The target is a DUF2249 domain-containing protein from Dokdonella sp., possibly a single domain of it, and the starting design is a 78-residue helical minibinder. All structures and outcomes described here are computed rather than measured.

Target sequence: MIAVVMRDPAHAVSTPCEADEIDLRNLLAPEPLMRTLGLARQLPQGGGFTVLTPRWPHPLLAALTELGLRHHGQLLADGSARIRIERPLATFLPG

Starting design: GEEEKEREELLVKLFKYILEDVIEESGNEEIYERHKEILERDDLTKEEMRKVFEEAEEIIPKAKDILESYWENFFGRR

Structure prediction before any mutation:
Amino acid sequence: MIAVVMRDPAHAVSTPCEADEIDLRNLLAPEPLMRTLGLARQLPQGGGFTVLTPRWPHPLLAALTELGLRHHGQLLADGSARIRIERPLATFLPG
Amino acid sequence: GEEEKEREELLVKLFKYILEDVIEESGNEEIYERHKEILERDDLTKEEMRKVFEEAEEIIPKAKDILESYWENFFGRR
């Protein structure tokens, strides 16, 4: 079973971007925020997606809250953040 | 009508968050200091928002292109 951990320093476990995640880590403000909001606008009810941002995105999270979108963030080892964003099945959004 | 007012209020909040994002990441406190009182309000009028946008444009020229692009794209063209 050594083949799996053959280089255990393993290139320092870069934080991989999964196939269904959207990697925004190399963008400057306000690009990560704007692209995330654009994607969230397209979400169907009950839908969601995940973005990787260059750091903990305080203004983005505030904007998501204002839009009634659920978000769950985790700080990653390289200082970036992974943010899961979901449009709830709220019975009907006001407006 | 009231729907337009609610839409405008949302746009103002989103505009403020976009501007805050640019200010915080760039470290450009000049825009923050000039507008901190108005940026803390949640009742900006369209004219007040336009003025803040125009001043941001003078200090961060790229912000104009970015904000206008995402503003229109965010709401779609009709």
């Amino acid at each position: 079973m050594i083949a799996v951990v053959m280089r255990d320093p393993a290139h320092a476990v870069s934080t991989p971007c999964e196939a269904d995640e959207i990697d925004l880590r190399n963008l400057l403000a306000p690009e990560p925020l704007m692209r995330t909001l654009g994607l969230a606008r397209q979400l169907p009810q009950g839908g969601g997606f995940t973005v990787l941002t260059p750091r903990w995105p305080h203004p983005l999270l505030a904007a998501l809250t204002e839009l009634g979108l659920r978000h769950h963030g985790q700080l990653l080892a390289d200082g970036s953040a992974r943010i899961r964003i979901e449009r709830p099945l709220a019975t009907f959004l006001p407006g | 009508g009231e729907e337009e007012k609610e839409r405008e209020e949302l746009l103002v909040k989103l505009f403020k968050y976009i501007l805050e994002d640019v200010i915080e990441e760039s470290g450009n406190e000049e825009i923050y200091e000039r507008h901190k009182e108005i940026l803390e309000r949640d009742d900006l009028t369209k004219e007040e928002m336009r003025k803040v946008f125009e001043e941001a444009e003078e200090i961060i020229p790229k912000a104009k292109d970015i904000l206008e692009s995402y503003w229109e794209n965010f709401f779609g063209r009709r």

The binder uses helices 1 and 4. On helix 1, L10, K13, L14 and Y17 lie along the target's A62, A63, E66 and L67, while I18, D21, V22, E24 and E25 meet its A29, P30, L33, M34 and P59. On helix 4, I66, Y70 and F74 rest against target P30, M34 and L37, respectively.

## Variant 1: Y17N and Y70M

Binder Y17 lies against target A62, A63 and E66, and Y70 against target M34. After Y17N and Y70M, the binder shows a large predicted loss in affinity relative to the starting design. No reliable pose emerges. Losing both rings may remove too much packing surface, but their effects cannot be separated.

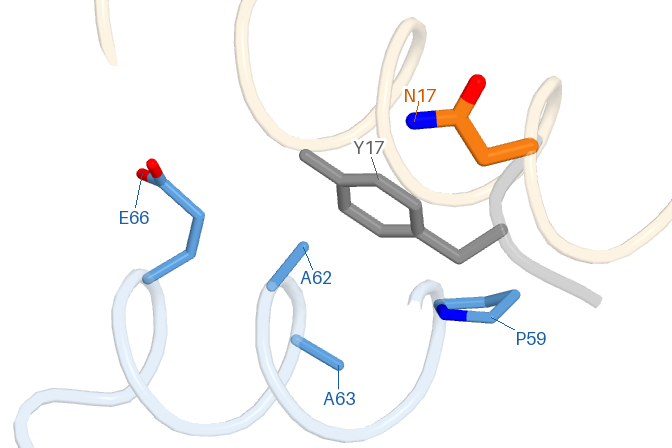
Y17N near target P59, A62, A63 and E66, with the old side chain gray, the new one orange and target residues blue. In every panel, a dashed line is a polar contact in that particular model; the text goes by what most predictions agree on, which may be fewer bonds.

## Variant 2: S26H

Binder S26, on helix 1, has no steady target contact. In predicted binding, S26H has the advantage over the starting design. H26 rests on target A29 and hydrogen-bonds to its backbone, as binder E25 now does too. The longer side chain probably helps secure this loop, and S26H is carried forward.

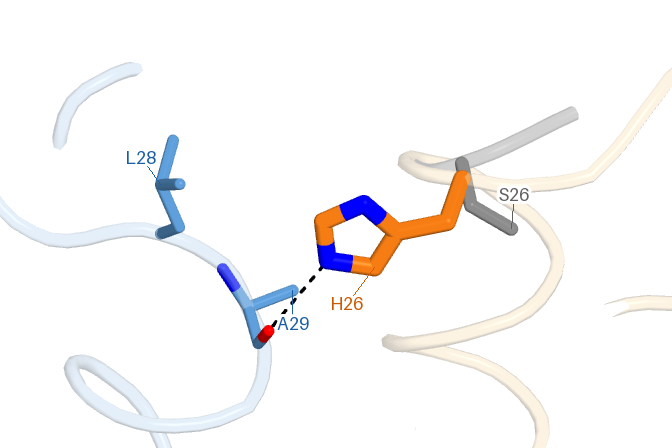
S26H beside target L28 and A29.

## Variant 3: E24V

Binder E24 lies against target P59. With E24V, predicted binding deteriorates sharply from the best design so far. Valine only grazes target R55, and hydrogen bonds from binder E25 to target A29 and from binder Y70 to target E31 disappear. A short, uncharged side chain seems ill suited beside the arginine.

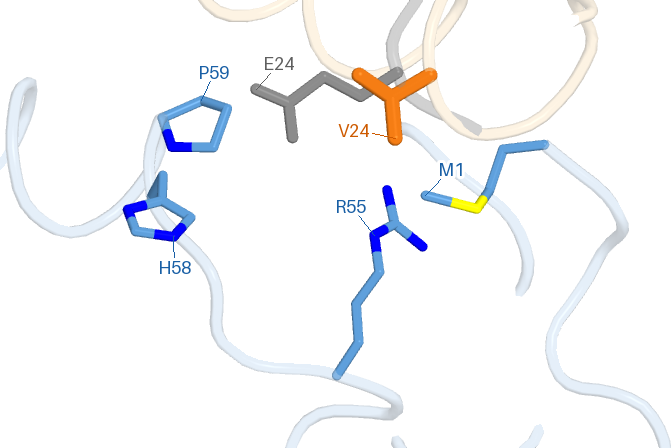
E24V with target M1, R55, H58 and P59.

## Variant 4: Y70F

Binder Y70 covers target P30 and M34 and hydrogen-bonds to E31. With Y70F in place, the binder is expected to bind much worse. The ring keeps only M34, suggesting that the hydroxyl helps position it.

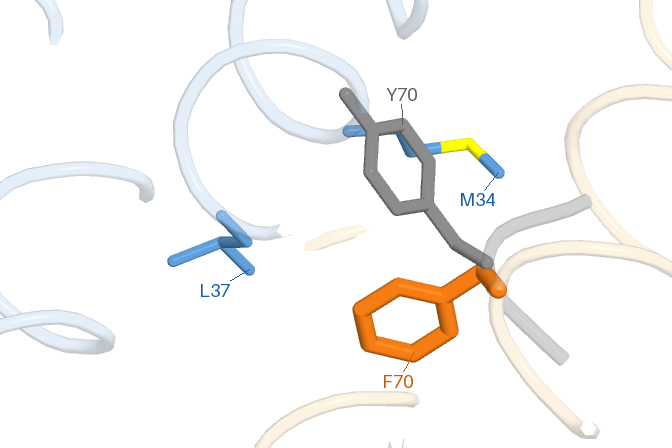
Y70F near target M34 and L37, with the old binder laid onto the new pose.

## Variant 5: Y70I and F74V

Here Y70 changes along with binder F74, which also touches target M34. Carrying Y70I and F74V, the binder is predicted to attach far less firmly. I70 retains only M34, and V74 has no steady contact. These smaller, branched residues probably cover the patch poorly, though neither can be blamed alone.

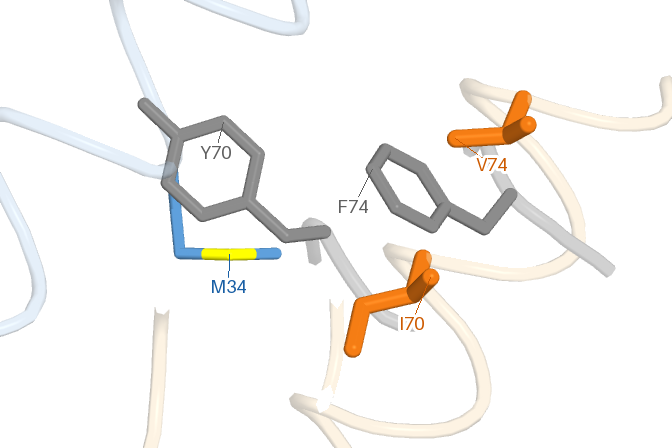
Y70I and F74V near target M34, with the old binder laid onto the new pose.

## Variant 6: E25K and Y70H

Binder E25 lies along target L28 and A29, bonds to the A29 backbone and forms a salt bridge with R55, while Y70 contacts target P30, E31 and M34. The E25K and Y70H variant's predicted affinity sinks far below that of the best design so far. Its pose is uncertain. Lysine may repel R55, and histidine offers less nonpolar surface than tyrosine; either could contribute.

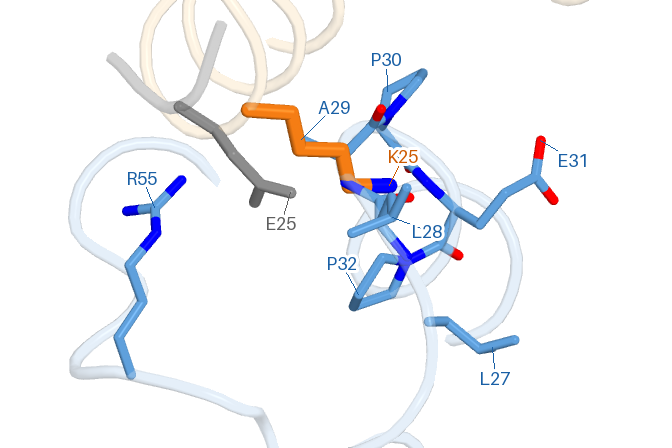
E25K near target L27 through P32 and R55, with the variant laid onto the earlier design's pose.

## Variant 7: E20I

Binder E20, on helix 1, touches target P59. After E20I, the binder shows a predicted gain in affinity. Isoleucine touches the same proline, whose nonpolar ring probably suits a hydrocarbon neighbor better than a carboxylate. E20I joins S26H in the best design so far.

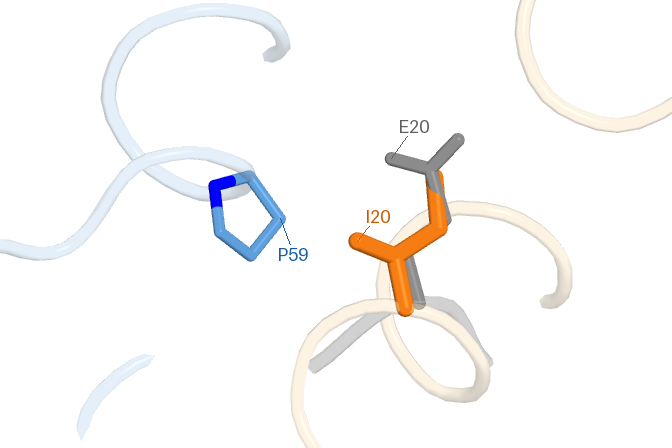
E20I beside target P59.

## Variant 8: I18W and E25W

Binder I18 sits on target P30 and M34, and E25 holds the target loop at L28 and A29. Against I18W and E25W, the best design so far has a large advantage in predicted binding. W18 additionally reaches target L33, and W25 reaches P54 and R55, but the hydrogen bond to the A29 backbone is gone. That loss, or crowding by either ring, may outweigh the added surface.

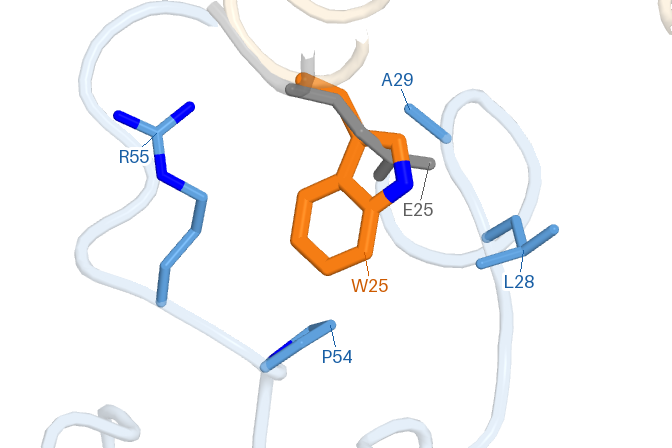
E25W with target L28, A29, P54 and R55.

## Variant 9: Y70F

Y70F now enters the design containing I20, where Y70 still contacts target P30, E31 and M34. Predicted binding deteriorates. Phenylalanine keeps both P30 and M34 this time but cannot hydrogen-bond to E31, which again points to a role for the hydroxyl.

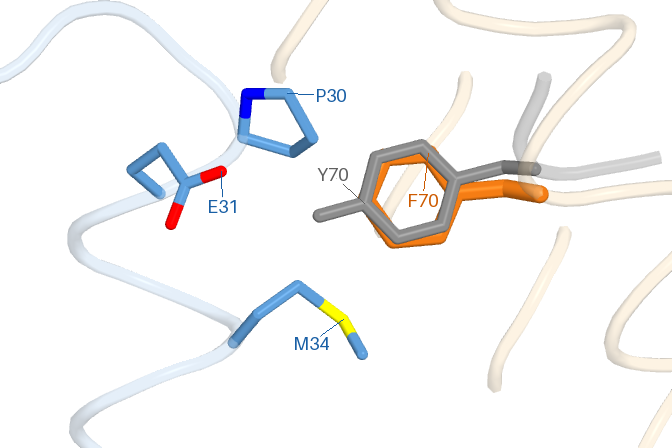
Y70F with target P30, E31 and M34.

## Variant 10: D21L

Binder D21 sits among target A29, L33 and P59 and engages R55 through a salt bridge and a backbone hydrogen bond. With D21L in place, the binder is expected to bind much worse. No dependable pose is found. Despite the nonpolar neighbors, this position appears to need the charge pairing with R55.

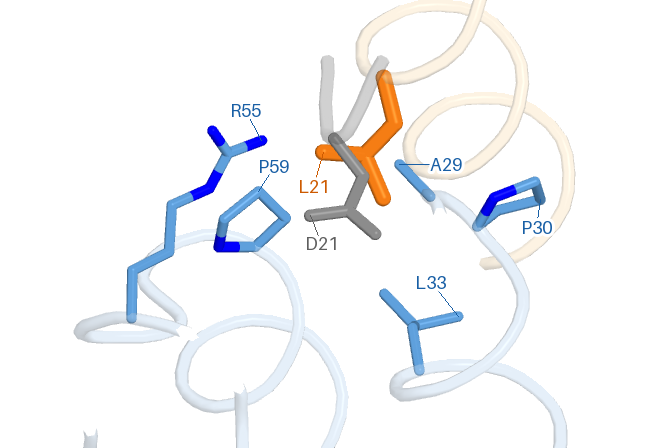
D21L with target A29, P30, L33, R55 and P59.

## Variant 11: K13Y

Binder K13 forms a salt bridge with target E66. Carrying K13Y, the binder is predicted to attach far less firmly. Tyrosine touches E66 and hydrogen-bonds to it, but this neutral contact may be a poor substitute for a charge pair in this design.

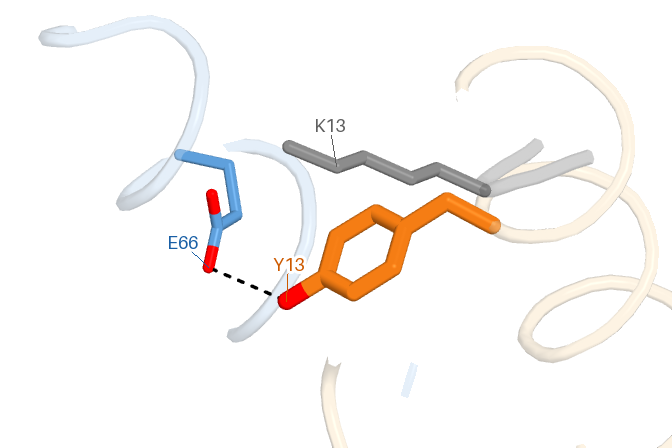
K13Y beside target E66.

## Variant 12: S69R

Binder S69, on helix 4, makes no steady target contact. The S69R variant's predicted affinity stays about level with the best design so far. Arginine finds no lasting partner either, which probably explains the tie, and it is not kept.

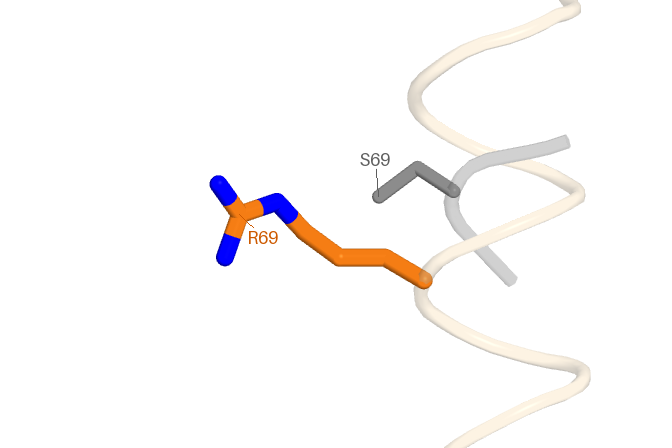
S69R, with no target residue close enough to be drawn.

## Variant 13: Y70M

Binder Y70 spans target P30 and M34 and bonds to E31. After Y70M, the binder shows a predicted loss in affinity. Methionine keeps only M34, apparently replacing neither the ring's broad face nor its hydroxyl.

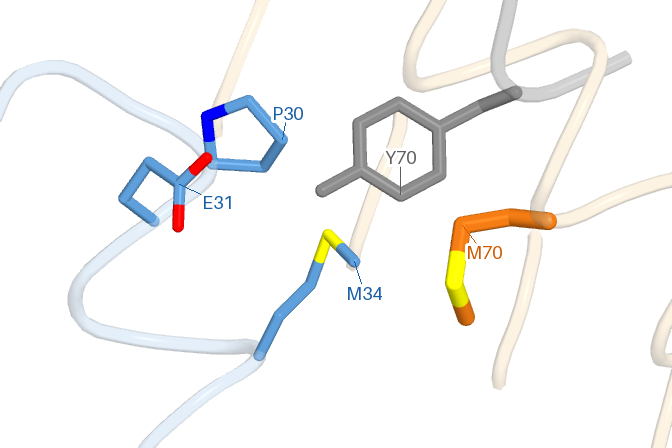
Y70M with target P30, E31 and M34.

## Variant 14: Y17L and E57I

Binder Y17 contacts target P59, A62 and A63 and hydrogen-bonds to E66, whereas E57, on helix 3, has no steady target contact. In predicted binding, the advantage goes to the variant carrying Y17L and E57I. L17 touches only P59, I57 stays off the interface, and binder K13 loses its salt bridge to target E66. The contacts do not explain the gain, and neither mutation can be credited alone. Both are carried forward.

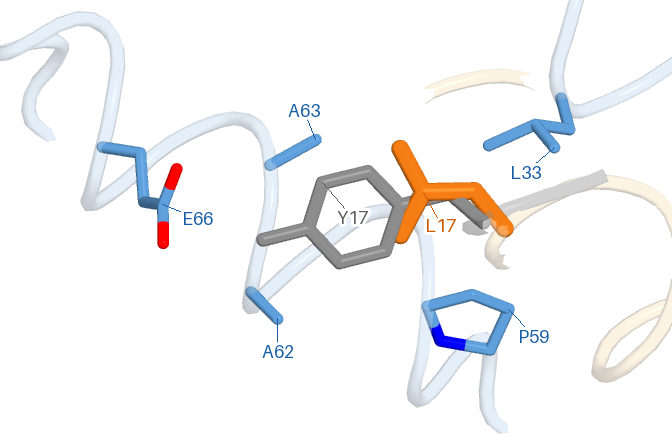
Y17L with target L33, P59, A62, A63 and E66.

## Variant 15: I66S and S69R

Binder I66 now only brushes target P30, and S69 has no steady contact. With I66S and S69R, predicted binding holds about steady. S66 hydrogen-bonds to target E31, and R69 forms a salt bridge with it. These bonds may merely replace interactions with water, and neither mutation is kept.

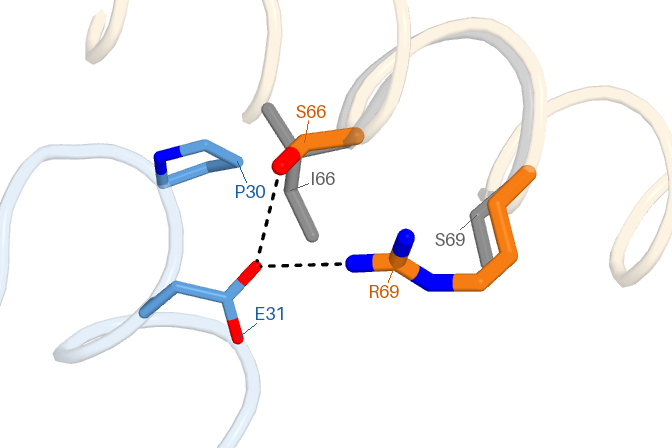
I66S and S69R near target P30 and E31, with the old binder laid onto the new pose.

## Variant 16: E37D

Binder E37 lies on helix 2, without steady target contact. With E37D in place, the binder is expected to bind about the same. Aspartate preserves the charge and also stays off the interface, so the target probably sees little difference. E37 is retained.

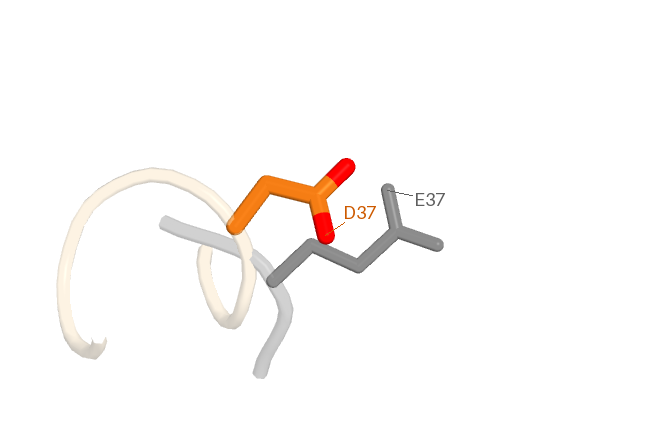
E37D, with no target residue close enough to be drawn.

## Variant 17: Y70F

In the best design so far, Y70 rests on target P30 and M34 without a steady bond to E31. Carrying Y70F, the binder is predicted to attach less firmly. The ring keeps both contacts, so the E31 bond cannot fully explain the preference for tyrosine. The cost may be indirect: amid other shifts along helix 1, binder I20 leaves target P59 and binder D21 loses its backbone hydrogen bond with target R55.

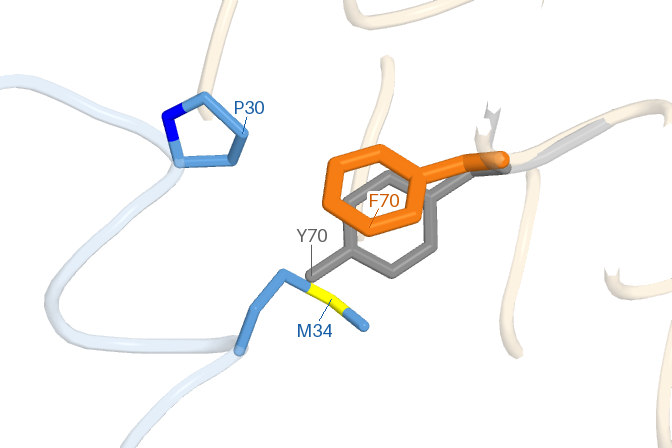
Y70F near target P30 and M34, with the old binder laid onto the new pose.

## Variant 18: I66S

Binder I66, in marginal contact with target P30, is here changed alone. The I66S variant's predicted affinity stays roughly level with the best design so far. Serine just grazes target P30 and E31. Binder D21 loses its bonds to target R55, while binder L14 trades target M34 for A63 and L67, and binder L17 gains target A62. These shifts may offset one another, and I66 is retained.

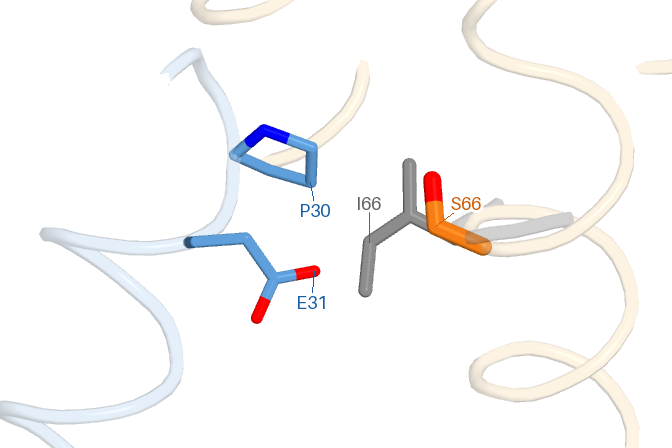
I66S near target P30 and E31, with the old binder laid onto the new pose.

## The final design

The best design overall is variant 14, carrying Y17L, E20I, S26H and E57I. It is predicted to bind far better than the starting design, with a confidently modelled interface.

Final sequence: GEEEKEREELLVKLFKLILIDVIEEHGNEEIYERHKEILERDDLTKEEMRKVFEEAIEIIPKAKDILESYWENFFGRR

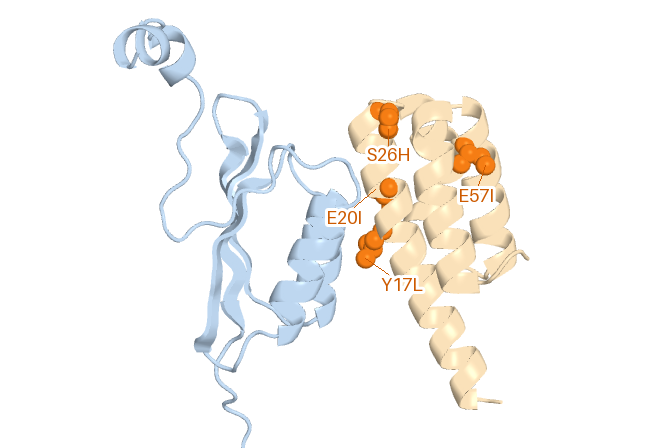
The final complex, with the target pale blue, the binder pale orange and side chains that differ from the start as orange spheres.

## What the predictions favor

The predictions favor nonpolar cover for two target patches. Binder L14, I18 and Y70 cover the P30 and M34 patch, and binder L17 and I20 cover P59. Isoleucine is preferred to glutamate at position 20, while leucine at 17 is supported only together with E57I. Position 70 favors tyrosine over even phenylalanine.

They also favor acidic residues on helix 1. Binder D21 and E24 pair with target R55, E24 also hydrogen-bonds to target H58, and binder E25 bonds to the backbone of target A29. Histidine is preferred to serine at binder position 26, although its contact with that loop is not steady in the final model.

The changes to avoid are D21L, E24V, K13Y and the tested replacements of Y70, along with paired tryptophans at 18 and 25. Binder positions 37, 66 and 69 tolerate the mutations tried, but even new polar bonds to target E31 bring no predicted gain.